The target was a ferredoxin from Candidatus Aenigmatarchaeota archaeon.

Target sequence: MGRYRIEYTRNKCIGAFSCVSIDSDNWTMNDDNKADLVNGKKIQEEKDGQDEIWAVEVELDDPKNLVAGAQACPVNVIKVIDLQTGQVLAP

Starting minibinder sequence: RREQLRLVDLQLVGNQRAKDIVRRMIAEEEAAPDGSADEIASNRRILRKIHAIKVVLLARKRALQ

Structure prediction before any mutation:
């Protein structure tokens, strides 16, 4: 069981929904044509040049779909961090 | 209008990336001696979702032209 942090810059999402298609356990569609991070918490507001950032930590046996979903994002707004190694696995 | 077309083209880039990634995942699972039929079936369902989104994106692109 590995531990992972997902960081998502929501204001830059363009609604390609590759993440939702590949990794539906962690992503849903919102009516505003952006993805939402399941169980995500907003950790930064979009204001004064700052981006709107959402984050969650998850435990997974295999991060394959999580990493694949993040890699498919055409605007590279999904960061996946392995919390046991410190390695950034995506974008 | 031009901004909307650029966004749809970027969405199509992501759609193609997703397709390529999931196809590779299927090929790797099919080649693995301990490969899972359930995993392959799940990834094939994901490919169908990716295709359905592509159809919508292509229709939107036609409407913007």

All structures and binding outcomes described here were computed, not measured.

The first step changed isoleucine 53 to valine in the binder's second helix, where Ile53 had grazed the target's Ala16, Phe17, Ser21 and Met29. The mutation was expected to lower affinity, and the starting design remained the parent. The variant could not be placed reliably on the target. Valine is a carbon shorter, so it may have fallen short of a surface that isoleucine only just reached.

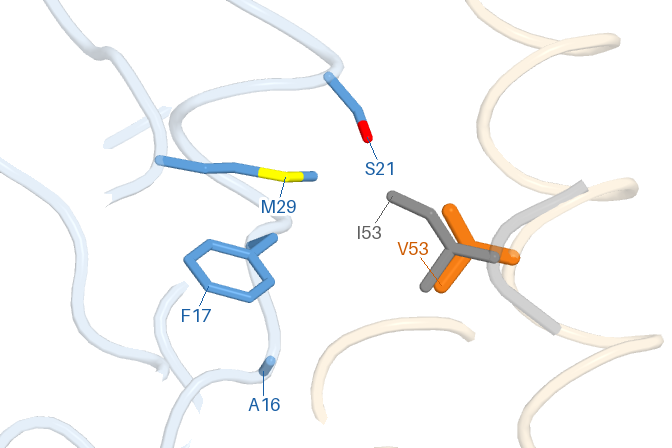
Isoleucine 53 to valine near target Ala16, Phe17, Ser21 and Met29, with the old side chain gray, the new one orange and target residues blue. In every panel, a dashed line is a polar contact in that particular model; the description keeps to bonds found in a majority of the models.

Step two changed asparagine 15 to glutamine in the first helix. Asn15 had made light contact with the target's Ser18. With glutamine in place, predicted binding fell, and the mutation was dropped. No dependable pose emerged, although the longer side chain may have held its amide in a less suitable spot.

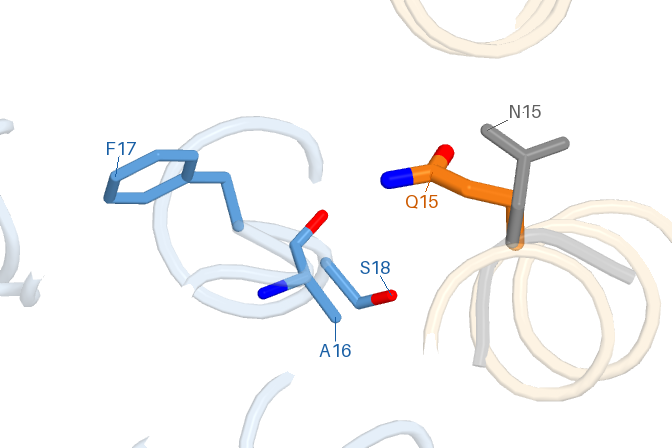
Asparagine 15 to glutamine, overlaid on the parent's pose beside target Ala16, Phe17 and Ser18.

Step three combined glycine 14 to aspartate, glutamate 39 to alanine and isoleucine 50 to alanine. The Gly14 backbone had hydrogen-bonded to the target's Ser18, Glu39 had formed a salt bridge with its Lys64, and Ile50 had brushed its Ser21 and Ile22. Relative to the parent, this variant probably bound far worse, and it was discarded. Its position on the target was uncertain. Crowding at position 14, the missing charge pair and reduced packing were all plausible causes, but could not be separated.

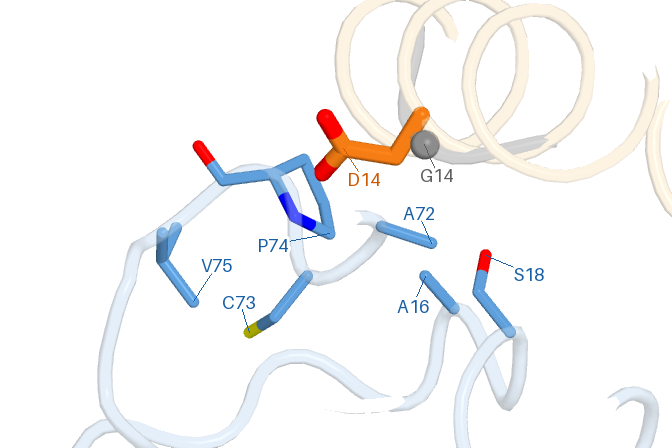
Glycine 14 to aspartate, overlaid on the parent's pose near target Ala16, Ser18 and Ala72 through Val75.

Step four changed isoleucine 21 to leucine, glutamate 39 to aspartate and isoleucine 46 to leucine. Ile21 had rested against the target's Ala68, Gln71 and Ala72, Glu39 had paired with its Lys64, and Ile46 had lain against its Ile22. Carrying these mutations, the binder formed a weaker predicted interaction than the parent, which was retained. No clear binding arrangement was found. Each mutation preserved chemical character, which suggested that shape or reach mattered at one or more of these positions.

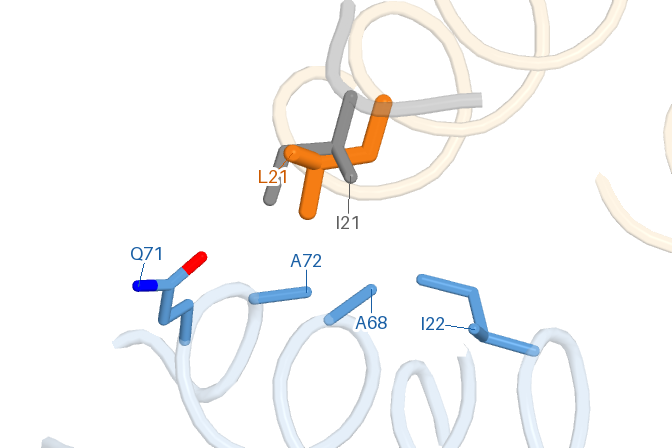
Isoleucine 21 to leucine with target Ile22, Ala68, Gln71 and Ala72.

Step five changed isoleucine 21 to glutamate alone, at the same contact with the target's Ala68, Gln71 and Ala72. Swapping in glutamate was predicted to leave an about equally good binder, and the parent stayed. However, the binder adopted a different pose, in which Glu21 had no lasting contact with the target. The tie therefore did not show that the original, largely nonpolar patch could accept a charge.

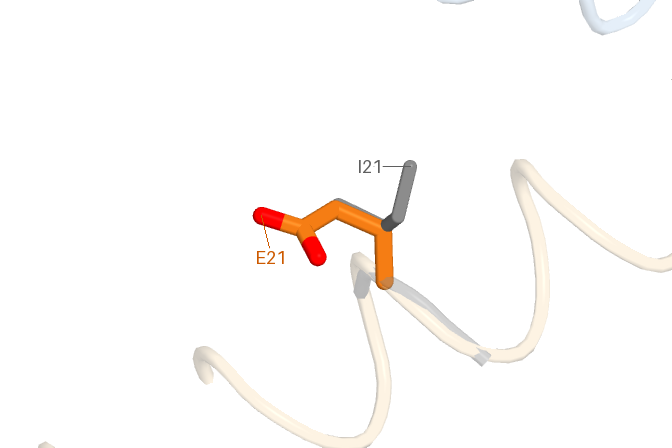
Isoleucine 21 to glutamate, with the old binder overlaid on the new pose and no target residue near enough to draw.

Step six changed asparagine 15 to alanine, removing the amide that had sat lightly against the target's Ser18. This was likely a setback for binding and was not kept. The model offered no trustworthy pose. Since both a longer and a shorter replacement had fared worse, asparagine's size and polarity seemed to suit the site, though its faint contact did little to explain why.

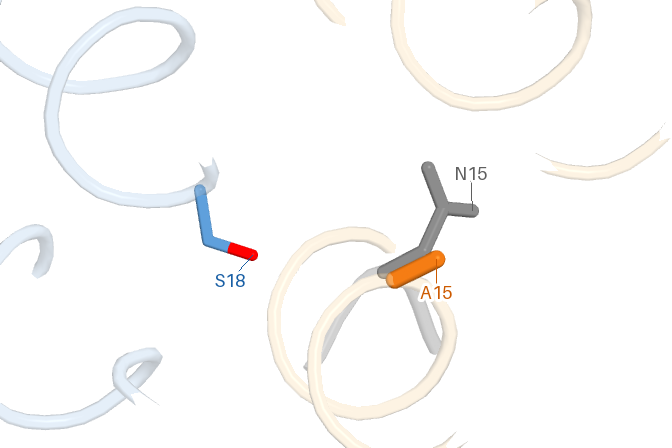
Asparagine 15 to alanine beside target Ser18.

Step seven changed leucine 10 to glutamate in the first helix, where Leu10 had packed against the target's Ile14. The mutation was expected to lower affinity sharply and was rejected. The complex could not be modelled with confidence. A carboxylate pressed against isoleucine would lose water without gaining a polar partner, which probably made it a poor substitute for leucine.

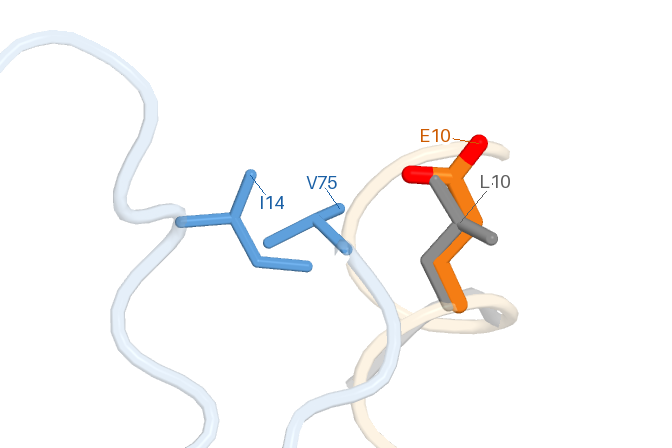
Leucine 10 to glutamate, overlaid on the parent's pose near target Ile14 and Val75.

Step eight changed serine 42 to lysine in the second helix. Ser42 had made no consistent contact with the target. With lysine in place, predicted binding rose substantially, and this variant became the parent. Lys42 only grazed the target's Asn65, too little to explain so large a gain. Lysine favors helices more than serine does, and its positive charge may have suited a target that is acidic overall.

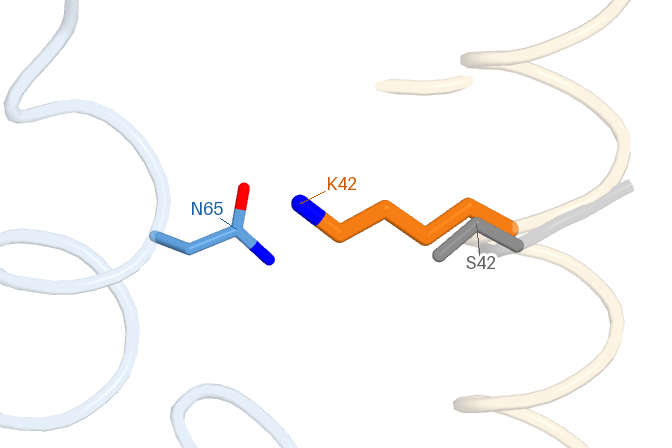
Serine 42 to lysine beside target Asn65.

Step nine combined isoleucine 21 to lysine, glutamate 29 to proline and glutamate 39 to serine. In the new parent, Ile21 still lay on the target's Ala68, Gln71 and Ala72, Glu29 formed a salt bridge with its Lys64, and Glu39 lightly touched its Lys64 and Asn65. Relative to that parent, the variant probably bound much worse, and it was set aside. Lys21 kept the packing and added a hydrogen bond to Gln71, but Pro29 and Ser39 were out of contact, and the binder's Arg17 lost its hydrogen bond to the target's Asn76. Those losses, or distortion of the first helix by proline, may have outweighed the new bond.

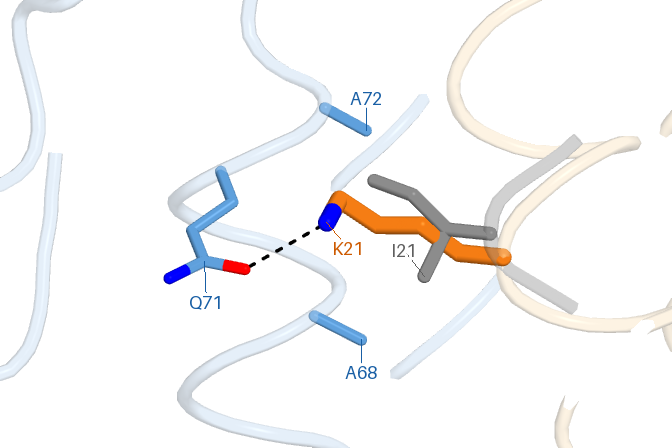
Isoleucine 21 to lysine against target Ala68, Gln71 and Ala72.

Step ten changed alanine 18 to glutamine in the first helix, where Ala18 had sat against the target's Ile22. Carrying glutamine, the binder formed a far weaker predicted interaction than the parent, so alanine stayed. No convincing pose was obtained. A space suited to a methyl group probably could not hold a long polar side chain.

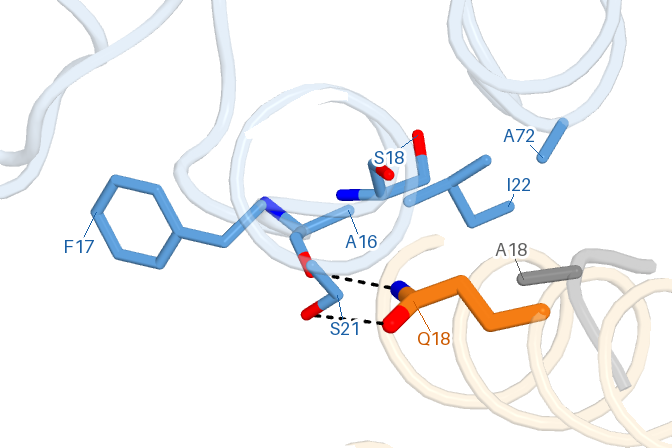
Alanine 18 to glutamine among target Ala16, Phe17, Ser18, Ser21, Ile22 and Ala72.

Step eleven changed glycine 14 to serine, at the backbone hydrogen bond to the target's Ser18. Swapping in serine was predicted to leave a weaker binder, and it was not adopted. Ser14 kept that bond, added hydrogen bonds to the target's Ser18 and Ala72 backbone, and packed against its Pro74. The binder's Arg17 also reached Pro74, while its Met25 and Asn43 met the target's Asn65. However, binder Gln11 stopped packing on target Ile14, and Arg17 lost its bond to Asn76. Even a small side chain here apparently shifted the helix, and the added contacts did not compensate.

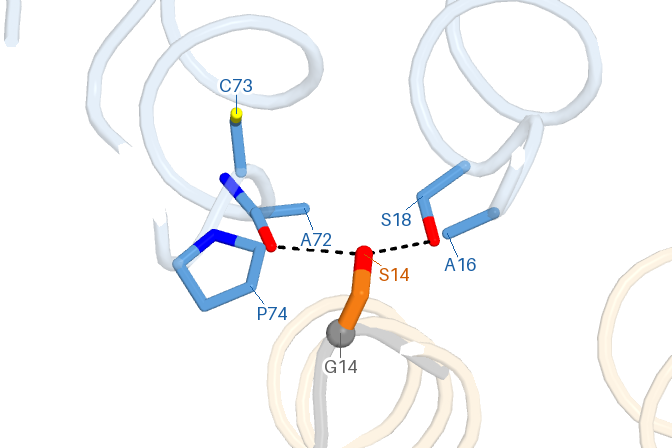
Glycine 14 to serine with target Ala16, Ser18, Ala72, Cys73 and Pro74.

Step twelve changed isoleucine 46 to valine, where the second helix packed against the target's Ile22. The mutation was likely a setback for affinity, and the parent was kept. Val46 still touched Ile22, and the binder's Val13 gained contact with the target's Pro74. The smaller side chain presumably filled the space beside Ile22 less completely.

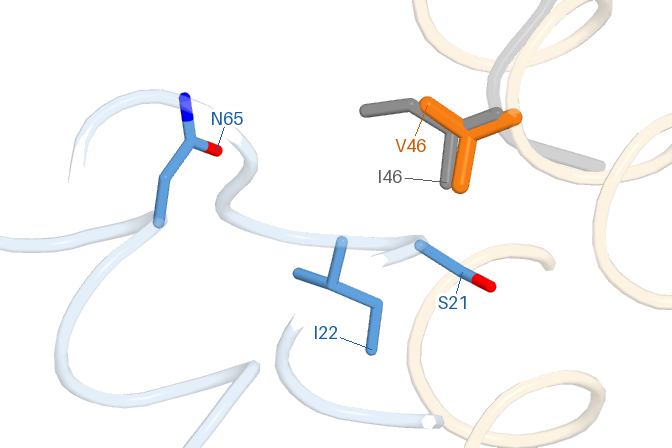
Isoleucine 46 to valine near target Ser21, Ile22 and Asn65.

Step thirteen combined leucine 7 to glutamate, arginine 24 to lysine and isoleucine 50 to alanine. Leu7 had packed against the target's Ile14, Arg24 had no regular partner on the target, and Ile50 had skimmed its Ser21 and Ile22. Together they were expected to lower affinity greatly, and none was retained. Glu7 made only faint contact with Ile14, and neither Lys24 nor Ala50 engaged the target. The binder's Gln11 also lost its packing on Ile14, although its Val13 reached the target's Pro74. Reduced nonpolar contact was a likely cause, but no single mutation could be blamed.

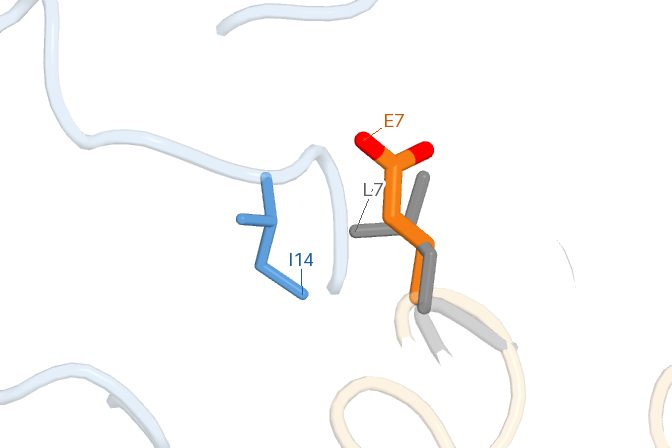
Leucine 7 to glutamate beside target Ile14.

Step fourteen changed alanine 27 to valine, isoleucine 53 to phenylalanine and valine 56 to lysine. Ala27 and Val56 had no sustained target contacts, while Ile53 had grazed the target's Ala16, Phe17, Ser21 and Met29. With all three in place, predicted binding rose, and the variant became the parent. Phe53 packed against the target's Phe17, whereas Val27 and Lys56 stayed out of contact. Aromatic packing was an attractive explanation, consistent with the earlier loss on shortening position 53, but this step did not isolate it.

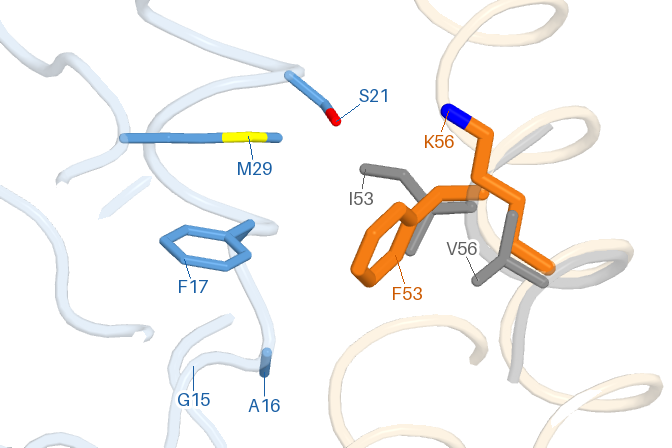
Isoleucine 53 to phenylalanine and valine 56 to lysine, with target Gly15, Ala16, Phe17, Ser21 and Met29.

Step fifteen changed glutamine 11 to arginine. Gln11 had hydrogen-bonded to the backbone of the target's Ile14 and Gly15 and packed against its Gly15 and Ala16. Relative to the parent, the variant probably bound about the same, and glutamine was kept. Arg11 preserved the packing and the bond to Ile14 but not the bond to Gly15, while the binder's Glu39 regained a salt bridge with the target's Lys64. Both side chains are long hydrogen-bond donors, which may explain the tolerance.

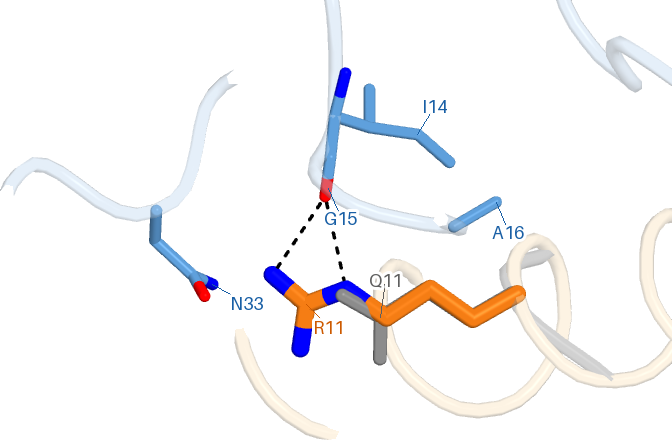
Glutamine 11 to arginine near target Ile14, Gly15, Ala16 and Asn33.

Step sixteen combined glycine 14 to tryptophan, isoleucine 21 to methionine and lysine 49 to glutamine. Gly14 had bonded through its backbone to the target's Ser18, Ile21 had covered its Ala68, Gln71 and Ala72, and Lys49 had lightly touched its Ser21 and Ser24. Carrying these mutations, the binder formed a much weaker predicted interaction, and the parent stood. The pose was unresolved. Tryptophan's bulk was a natural suspect where even serine had been unfavorable, though the other mutations may have contributed.

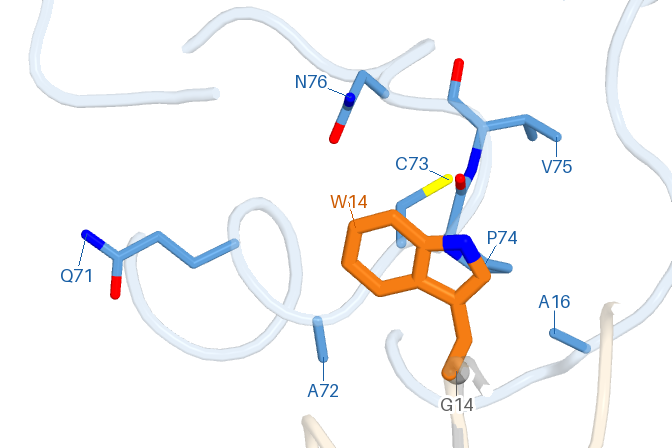
Glycine 14 to tryptophan, overlaid on the parent's pose near target Ala16 and Gln71 through Asn76.

Step seventeen changed phenylalanine 53 to tyrosine, at the contact with the target's Phe17. Swapping in tyrosine was predicted to leave an about equally good binder, so phenylalanine stayed. Tyr53 packed against the target's Ala16 and Phe17 and hydrogen-bonded to its Gly15 backbone, while the binder's Gln11 lost its own bond to Gly15. Binder Leu10 gained packing on target Pro74 and Val75. The hydroxyl seemed to trade one hydrogen bond for another while the ring kept its role.

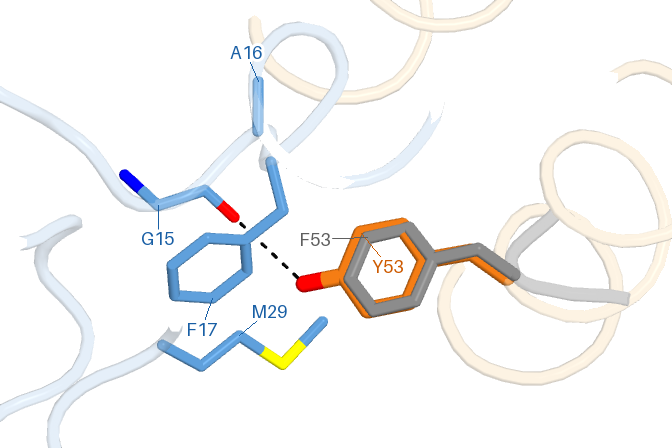
Phenylalanine 53 to tyrosine with target Gly15, Ala16, Phe17 and Met29.

Step eighteen changed isoleucine 21 to arginine, over the target's Ala68, Gln71 and Ala72. This was likely a major setback for binding and was not carried forward. The variant had no well-defined pose. A bulky charged group probably fitted poorly on this alanine-rich surface. Lysine had reached it only in a much poorer combined variant, and glutamate had tied only in a different pose.

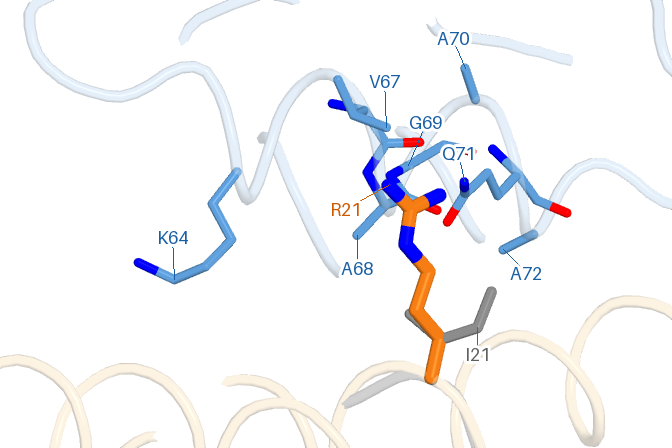
Isoleucine 21 to arginine, overlaid on the parent's pose near target Lys64 and Val67 through Ala72.

The best design came from step fourteen and carried alanine 27 to valine, serine 42 to lysine, isoleucine 53 to phenylalanine and valine 56 to lysine. It was predicted to bind far better than the starting design, with a confidently modelled interface.

Final sequence: RREQLRLVDLQLVGNQRAKDIVRRMIVEEEAAPDGSADEIAKNRRILRKIHAFKVKLLARKRALQ

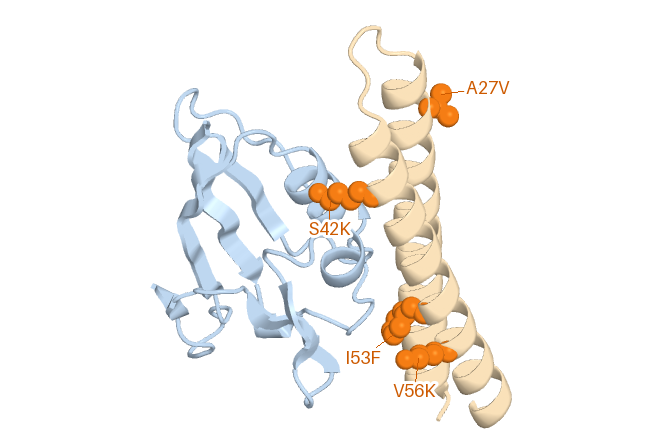
The final complex, with the target pale blue, the binder pale orange and the side chains that differ from the start as orange spheres.

The predictions favored a closely fitted, largely nonpolar face on the binder's first helix. Leu7 and Leu10 covered the target's Ile14, Ala18 and Val22 met its Ile22, and Ile21 and Met25 lay along its helix from Lys64 to Ala72. Glycine was preferred at binder position 14, bonding through its backbone to target Ser18, with asparagine beside it at 15. Position 11 accepted glutamine or arginine as a donor to the target's loop backbone, and binder Arg17 bonded to the target's Cys73 backbone and Asn76, though it was never varied.

On the second helix, the predictions favored isoleucine at 46 against target Ile22 and lysine at 42 near target Asn65. Phenylalanine and tyrosine served about equally at 53 against target Phe17, although their advantage over isoleucine was seen only alongside other mutations. The predictions disfavored charge on the nonpolar contacts, most clearly glutamate at binder position 10 and arginine at 21, as well as added bulk at 14 or 18 and shortening to valine at 46 or 53. Extra hydrogen bonds brought no predicted gain when existing contacts were lost with them.